# Side-chain swaps in an antibody Fv against a CARD domain

The surface covered by this antibody Fv consisted of the end of one helix, the short loop after it, and parts of neighbouring helices. It offered exposed backbone, small hydrophobic patches and several acidic side chains. The target was a CARD domain-containing protein from Euacanthomorphacea, and the sequence may represent just one domain of it.

Target sequence: TAQEKLFQVRSSFVDKVSDPVLNKLLDELLHCGVLTDSENEVLRAKPRADKARELIDTVRKKGVDASTELIKVLKANDPYCCRELGLC

Starting Fv: VH: EVQLVESGGGLVQPGGSLRLSCAASGYLDSDYWYNWVRQAPGKGLEWVGMINPKFNNIRYNQKFKDRFTISVDKSKNTLYLQMNSLRAEDTAVYYCARAPMRRSYSVLGYWGQGTLVTVSS VL: DIQMTQSPSSLSASVGDRVTITCRASKTIYNGLAWYQQKPGKAPKLLIYSASTLQSGVPSRFSGSGSGTDFTLTISSLQPEDFATYYCQQGYDTSLTFGQGTKVEIK

The two are predicted to dock like this:
Amino acid sequence: TAQEKLFQVRSSFVDKVSDPVLNKLLDELLHCGVLTDSENEVLRAKPRADKARELIDTVRKKGVDASTELIKVLKANDPYCCRELGLC
Amino acid sequence: EVQLVESGGGLVQPGGSLRLSCAASGYLDSDYWYNWVRQAPGKGLEWVGMINPKFNNIRYNQKFKDRFTISVDKSKNTLYLQMNSLRAEDTAVYYCARAPMRRSYSVLGYWGQGTLVTVSS
Amino acid sequence: DIQMTQSPSSLSASVGDRVTITCRASKTIYNGLAWYQQKPGKAPKLLIYSASTLQSGVPSRFSGSGSGTDFTLTISSLQPEDFATYYCQQGYDTSLTFGQGTKVEIK
Repeated sequence: TAQEKLFQVRSSFVDKVSDPVLNKLLDELLHCGVLTDSENEVLRAKPRADKARELIDTVRKKGVDASTELIKVLKANDPYCCRELGLC
Repeated sequence: EVQLVESGGGLVQPGGSLRLSCAASGYLDSDYWYNWVRQAPGKGLEWVGMINPKFNNIRYNQKFKDRFTISVDKSKNTLYLQMNSLRAEDTAVYYCARAPMRRSYSVLGYWGQGTLVTVSS
Repeated sequence: DIQMTQSPSSLSASVGDRVTITCRASKTIYNGLAWYQQKPGKAPKLLIYSASTLQSGVPSRFSGSGSGTDFTLTISSLQPEDFATYYCQQGYDTSLTFGQGTKVEIK
């Protein structure tokens, strides 16, 4: 499942995803409704690694549809990273 | 083709309640935000709120948050707007409209024809 | 909430005229602006999204420009069927807001 895939790549995601890409992911996940305003505000304030860790954990714990959406948005915004993680 | 049909409008007394429905002909595509927008007679458009059925995320114009509740019944392909403690200024045509969830900005590309709510003694 | 201010509130013009309507946002909305046309007794109809992208089926005499806080809807040659009220709407924020509308009357 998408949430299992995210768990499997969690460490690599935290290591590899840049802050500019994370901010784009936050914007798109807010816009499509995966994230609430409160969640987005908290995440955006964090340093890169904490932001990445908490983003993937927040989305993964919301289930398969939310996890699938994170993968789609990552593919659209950083397809190279998506392939390196083995998500694409 | 998608059609959104509002219903449930009518005359109600101040302080009363009314539930509006917005039925999608065919199916309720969960890749959209479904919006309620109202327009008082002779006035402009006012956004009430929206729901994304896929993630059950609901957003309100803060003006209405205490009195209005948006919900969806996926099995009936219908959105609802529950309006409580109605006032004369709530008299308006109420539209439902949808926006794709994956566009960068919310855009209301498809609208129903509206249902009239009149709040009067 | 992001406040949207339209100008003018109404105008009268002749068939064939170039018509310009402006919309200003209280904060940057980047390209997150849409324009709608509403005729009496009808639901609004989307004309332009993302500030400048013409919706399918909308005549090419309609165009949109601007970004950030200042936006313009232009009708290059006004037609009799363009008698309507026009609204801008920001879709950048999680709370949507509309301008107050511009009524276009044809002489």

All structures and binding outcomes here were computed, and none was measured. Binder residues are marked HC (heavy chain) or LC (light chain) and numbered sequentially along each chain, while unmarked residues belong to the target. Each round tested a swap on the template, meaning the best design up to that point.

## Round 1: HC Leu108 to Ile

Changing HC Leu108 to Ile in CDR-H3 gave a predicted gain. Neither side chain held a steady contact with the target, but the interface shifted elsewhere. HC Arg102 formed a backbone-to-backbone hydrogen bond with Cys32, and HC Arg103 packed against Glu28 and Val73. Meanwhile, HC Phe55 lost its packing on Cys32 and Glu69, as did HC Asn57 on Gly33.

Isoleucine branches closer to the backbone than leucine, so it may have helped indirectly by adjusting the loop's shape. This design became the template.

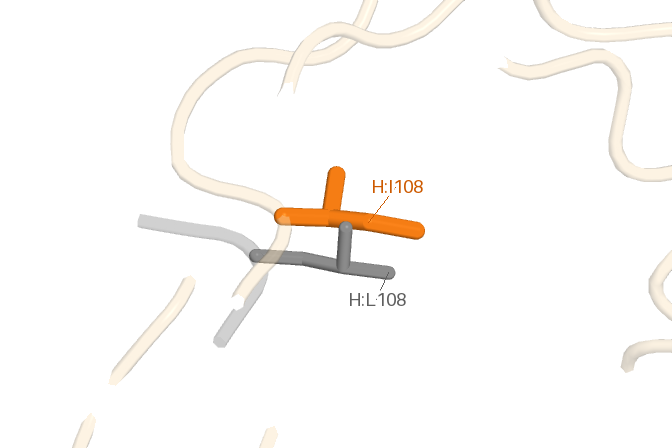
HC Leu108 to Ile, with the old side chain gray and the new one orange; target residues, blue in these close-ups, are too distant to appear here. Only one of the repeated predictions is pictured each time, with dashes for its possible hydrogen bonds; the text goes by what most predictions agree on, which may be fewer bonds.

## Round 2: HC Ser104 to Ala

The swap of HC Ser104 to Ala, also in CDR-H3, ranked far lower. The serine had only grazed His31, yet with alanine the model could not place the binder confidently. So slight a contact does not explain the result, though the lost hydroxyl may have supported the loop's conformation.

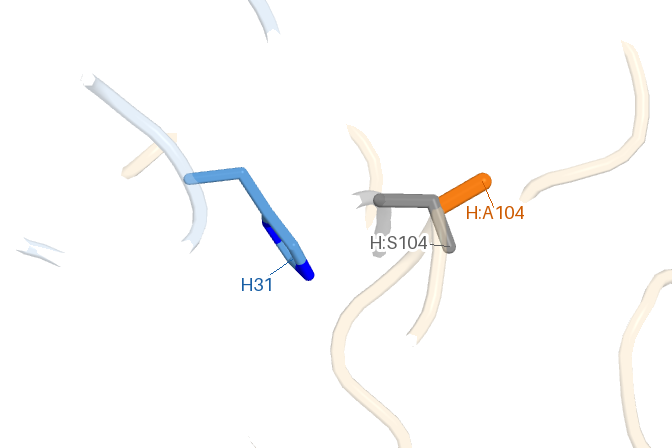
HC Ser104 to Ala beside the target's His31.

## Round 3: HC Phe55 to Asn

In CDR-H2, HC Phe55 to Asn brought a large predicted loss. The phenyl ring had lain across Gly33, Val34, Asp65 and Ala66, bridging the target's loop and an adjacent helix. The variant had no reliable pose. A small polar amide was probably a poor substitute for a broad ring over this partly hydrophobic patch.

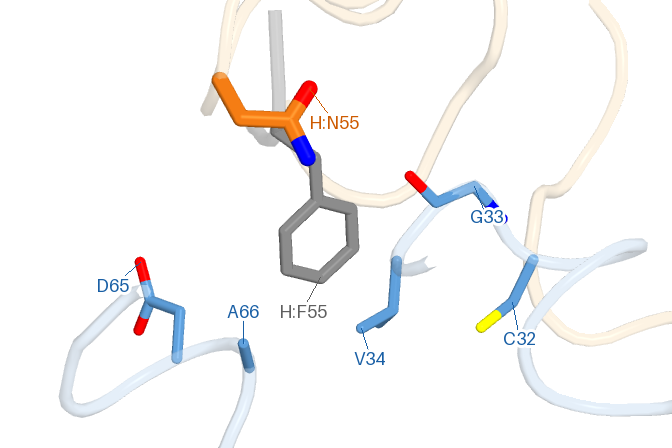
HC Phe55 to Asn, with the variant laid onto the earlier pose near the target's Cys32, Gly33, Val34, Asp65 and Ala66.

## Round 4: HC Arg103 to Met

With HC Arg103 changed to Met in CDR-H3, the design was much less likely to bind, by the model. Arginine had packed against Glu28 and Val73, formed a salt bridge with Glu28 and made a backbone hydrogen bond to His31. Methionine merely brushed His31, and the hydrogen bonds from HC Asn52 and HC Arg102 to Cys32 disappeared.

HC Arg102 gained a salt bridge with Glu69 but also came close to the like-charged Lys72. Methionine kept much of arginine's length without its polar tip, which this acid-lined site seemed to need.

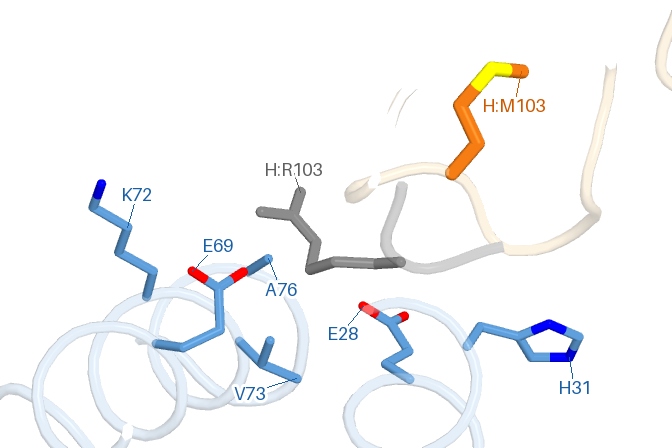
HC Arg103 to Met among the target's Glu28, His31, Glu69, Lys72, Val73 and Ala76.

## Round 5: HC Asn57 to Ser

The CDR-H2 swap HC Asn57 to Ser was predicted to be beneficial. Asparagine had hydrogen-bonded to the backbone of Gly33 and Leu35. Serine kept only the bond to Gly33 but also packed against that residue, and HC Phe55 regained its contact with Cys32.

Because glycine has no side chain, a small partner can approach it closely. That snugger fit may have outweighed the lost hydrogen bond. The serine joined HC Ile108 in the template.

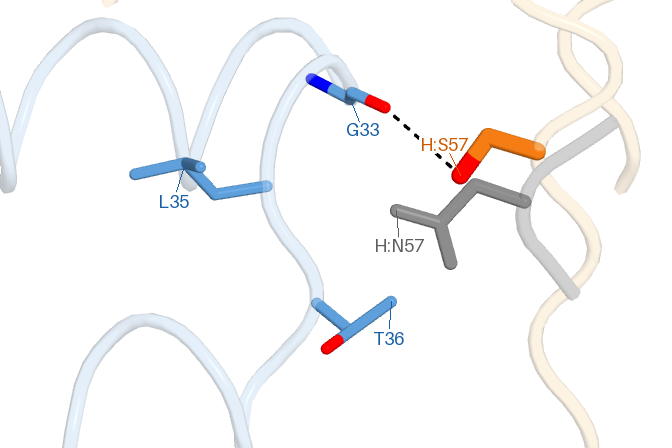
HC Asn57 to Ser next to the target's Gly33, Leu35 and Thr36.

## Round 6: HC Arg103 to Tyr

Replacing HC Arg103 with Tyr ranked higher. In this template, arginine had packed on Glu28 and Val73 and made a backbone hydrogen bond to His31. Tyrosine gave up that bond but kept the packing, extended it to Cys32 and Glu69, and hydrogen-bonded to Glu69.

A flat ring with a polar end plausibly suited a site that mixed hydrophobic surface with carboxylates, even without a positive charge. The tyrosine was carried forward.

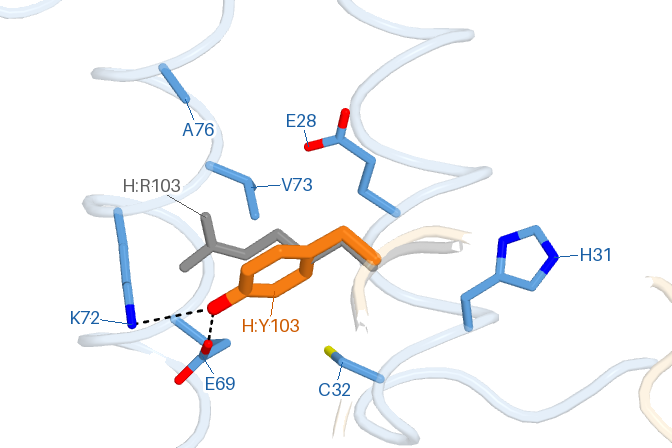
HC Arg103 to Tyr among the target's Glu28, His31, Cys32, Glu69, Lys72, Val73 and Ala76.

## Round 7: HC Tyr103 to His

HC Tyr103 to His was predicted to be about neutral. Like tyrosine, histidine packed against Glu28, Cys32 and Val73 and hydrogen-bonded to Glu69. It traded packing on Glu69 for packing on Lys72, while HC Trp33 lost its hydrogen bond to the His31 backbone. Either polar aromatic ring appeared able to do the job, and the template kept tyrosine.

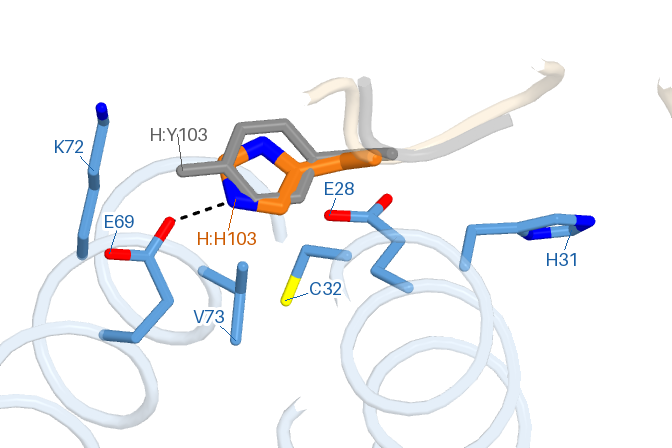
HC Tyr103 to His with the target's Glu28, His31, Cys32, Glu69, Lys72 and Val73.

## Round 8: LC Tyr92 to Glu

In CDR-L3, LC Tyr92 to Glu was predicted to be strongly deleterious. The tyrosine had made a backbone hydrogen bond to His31, and the variant yielded no dependable pose. Glutamate could in principle make the same backbone bond, so the ring may have mattered for positioning the loop. Extra negative charge near an acidic surface may also have hurt.

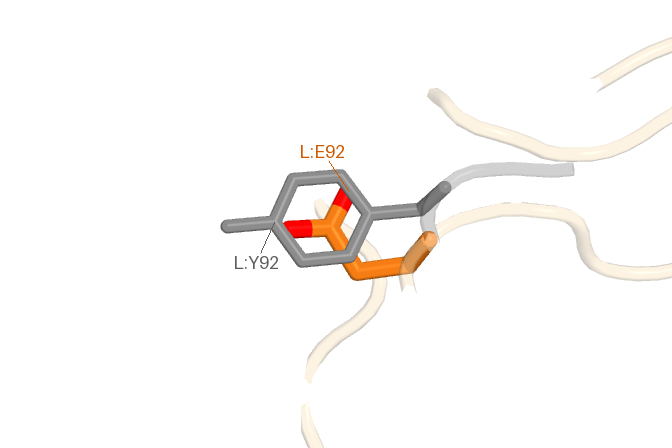
LC Tyr92 to Glu, with the variant laid onto the earlier pose and no target residue near enough to draw.

## Round 9: HC Trp33 to Thr

A large predicted loss followed HC Trp33 to Thr in CDR-H1. Tryptophan had hydrogen-bonded to the His31 backbone while packing on Cys32 and Gly33. With threonine, the model found no convincing arrangement of the complex. An indole offers both a wide flat face and an NH donor, and threonine was probably too short to supply either function at the helix end.

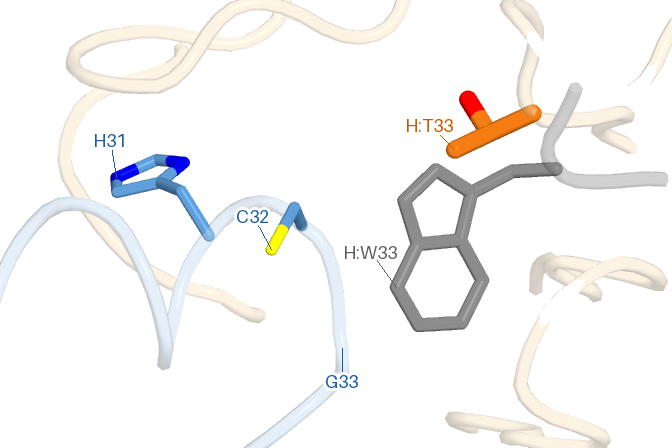
HC Trp33 to Thr beside the target's His31, Cys32 and Gly33.

## Round 10: HC Tyr103 to Asn

The design carrying HC Tyr103 to Asn ranked far below the template. Asparagine retained the packing on Cys32 but lost Glu28, Glu69 and Val73, including the hydrogen bond to Glu69. HC Tyr105 picked up packing on His31, but HC Lys54 left Asp65, and both HC Met101 and HC Arg102 lost their contacts with Cys32. Polarity alone was apparently insufficient without the size to span this site.

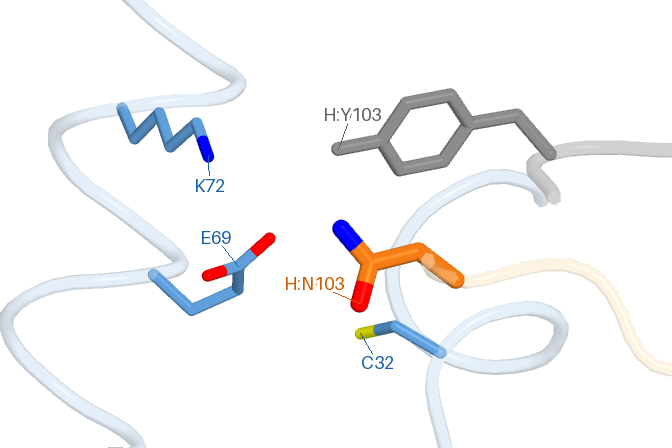
HC Tyr103 to Asn, with the old binder laid onto the new pose near the target's Cys32, Glu69 and Lys72.

## Round 11: HC Tyr103 to Ile

HC Tyr103 to Ile made binding less likely, by the model. Tyrosine's packing and its hydrogen bond to Glu69 gave way to a glancing contact with His31. HC Arg102 lost its backbone bond to Cys32 and formed a salt bridge with Glu69, as it had with methionine at this position. Again, a nonpolar side chain seemed ill suited to the flanking glutamates, although the contacts did not explain why this drop was milder than asparagine's.

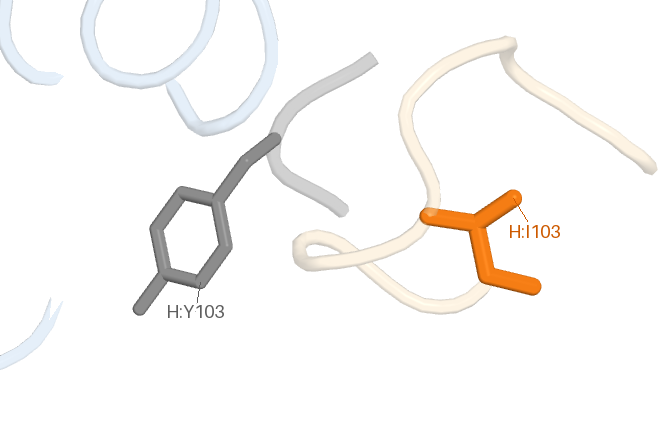
HC Tyr103 to Ile, with the old binder laid onto the new pose and no target residue close enough to show.

## Round 12: LC Tyr92 to Asn

Swapping LC Tyr92 to Asn produced a large predicted loss. The backbone hydrogen bond to His31 vanished, and asparagine made no steady target contact. HC Tyr103 gained a backbone bond to His31 but lost its packing on Glu28 and Cys32, and HC Arg102 lost its bond to Cys32.

Since a neutral residue also fared badly here, charge alone could not account for both LC Tyr92 results. The ring may instead have helped hold CDR-L3 and the neighbouring CDR-H3 in place.

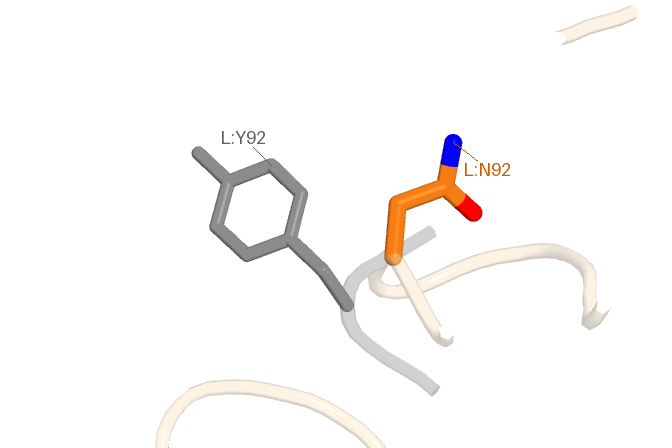
LC Tyr92 to Asn, with no target residue within drawing range.

## Round 13: HC Arg59 to Glu

The charge reversal HC Arg59 to Glu, in CDR-H2, ranked much lower. Arginine had hydrogen-bonded to the backbone of Leu30 and Leu35, whereas the variant could not be posed with confidence. Guanidinium donates hydrogen bonds to backbone carbonyls, which a carboxylate cannot do. Repulsion from nearby Asp37 may have added to the penalty.

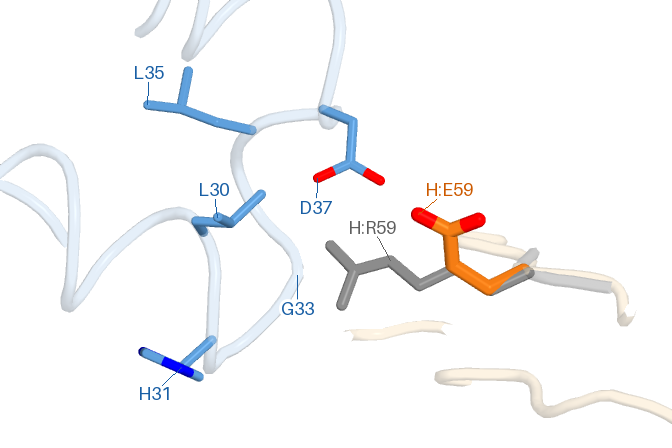
HC Arg59 to Glu, with the variant laid onto the earlier pose by the target's Leu30, His31, Gly33, Leu35 and Asp37.

## Round 14: HC Tyr105 to Gly

In CDR-H3, HC Tyr105 to Gly was predicted to be deleterious. Tyrosine had made only marginal contact with His31, and glycine made no steady contact at all. Further along the loop, HC Arg102 lost its backbone bond to Cys32, and HC Tyr103 came away from Glu28 and Cys32. Replacing a bulky ring with flexible glycine probably loosened the loop that presented those residues.

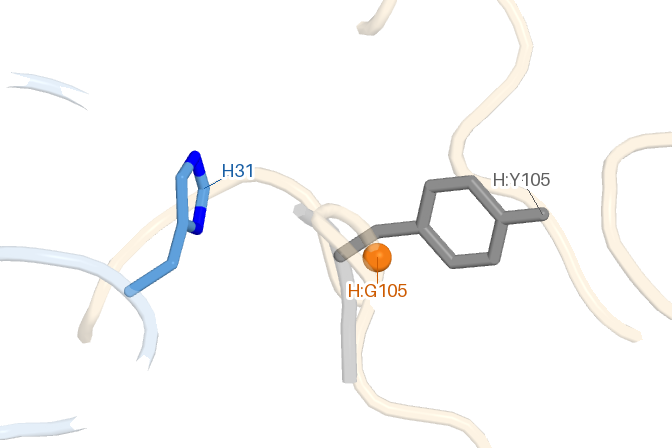
HC Tyr105 to Gly near the target's His31.

## Round 15: HC Lys54 to Asn

After HC Lys54 to Asn in CDR-H2, the design was far less likely to bind, by the model. Both side chains packed against Asp65, and the only contact lost was the backbone bond between HC Arg102 and Cys32. That hardly explains so large a drop. Lysine's positive charge may have been useful near Asp65 and Glu69, although no salt bridge was seen.

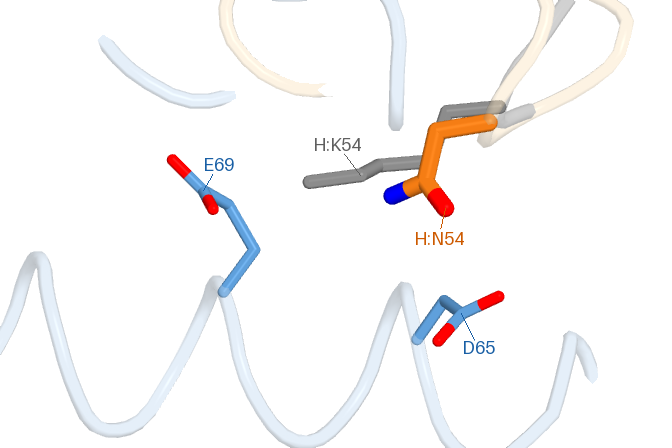
HC Lys54 to Asn beside the target's Asp65 and Glu69.

## Round 16: HC Arg59 to Tyr

HC Arg59 to Tyr came out as a large predicted loss. In place of arginine's bonds to the Leu30 and Leu35 backbone, there was no trustworthy pose. Tyrosine can donate a hydrogen bond, but a lone hydroxyl on a rigid ring probably could not reproduce the reach and spread of a guanidinium group.

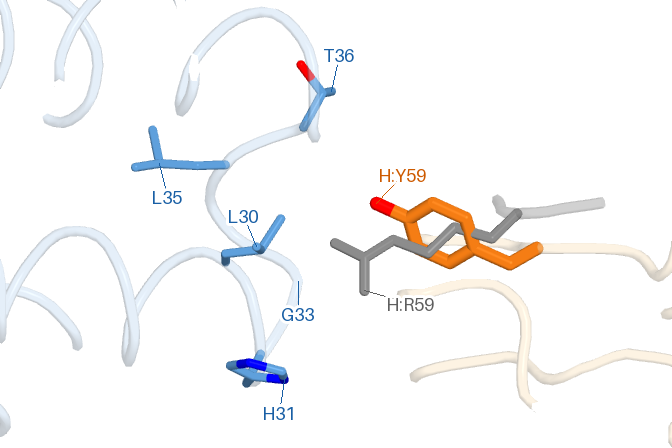
HC Arg59 to Tyr with the target's Leu30, His31, Gly33, Leu35 and Thr36.

## Round 17: HC Arg59 to Leu

Changing HC Arg59 to Leu was predicted to be strongly deleterious. Leucine packed against Asp37 but made neither of arginine's hydrogen bonds, and HC Phe55 lost contact with Cys32. Acidic, aromatic and aliphatic replacements had all ranked far lower, suggesting that this position depended on a long, positively charged hydrogen-bond donor.

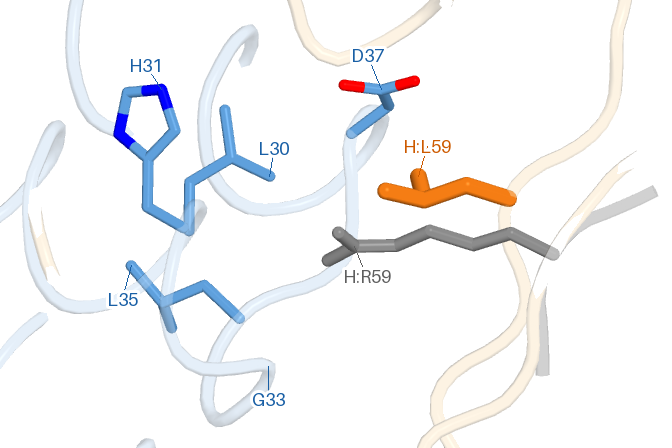
HC Arg59 to Leu near the target's Leu30, His31, Gly33, Leu35 and Asp37.

## The final design

The best design was the template from round 6, combining HC Leu108 to Ile, HC Asn57 to Ser and HC Arg103 to Tyr. It ranked far higher than the starting Fv, and its predicted interface was confident.

Final Fv: VH: EVQLVESGGGLVQPGGSLRLSCAASGYLDSDYWYNWVRQAPGKGLEWVGMINPKFNSIRYNQKFKDRFTISVDKSKNTLYLQMNSLRAEDTAVYYCARAPMRYSYSVIGYWGQGTLVTVSS VL: DIQMTQSPSSLSASVGDRVTITCRASKTIYNGLAWYQQKPGKAPKLLIYSASTLQSGVPSRFSGSGSGTDFTLTISSLQPEDFATYYCQQGYDTSLTFGQGTKVEIK

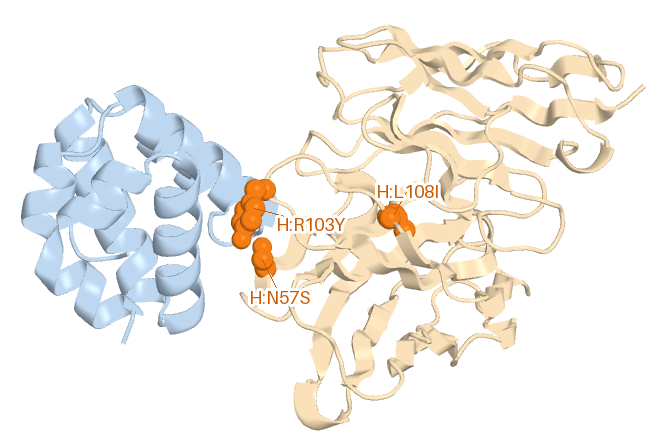
The whole final complex, with the target pale blue, the binder pale orange and the side chains that differ from the start as orange spheres.

## What this target wants from a binder

The predictions favored a binder that gripped the exposed backbone from Leu30 to Leu35. HC Trp33 supplied a large ring and a hydrogen bond, HC Arg59 a long cationic donor, and HC Phe55 a hydrophobic face bridging to the helix at Asp65 and Ala66. Small, polar HC Ser57 suited the close approach to Gly33. HC Asn52, HC Met101 and HC Arg102 also contacted Cys32, and LC Thr94 met Leu30 and Asp37, but these positions were never varied.

At HC position 103, the model preferred an aromatic ring able to hydrogen-bond to Glu69, either tyrosine or histidine. It also favored keeping HC Lys54 near the acidic helix, along with HC Ser104, HC Tyr105, HC Ile108 and LC Tyr92, which probably acted through loop shape.

The predictions argued against shrinking the aromatic residues at HC positions 33 and 55, replacing HC Arg59, or putting a short polar or purely nonpolar side chain at HC position 103. They also cautioned against treating a residue as expendable just because its side chain made little contact with the target.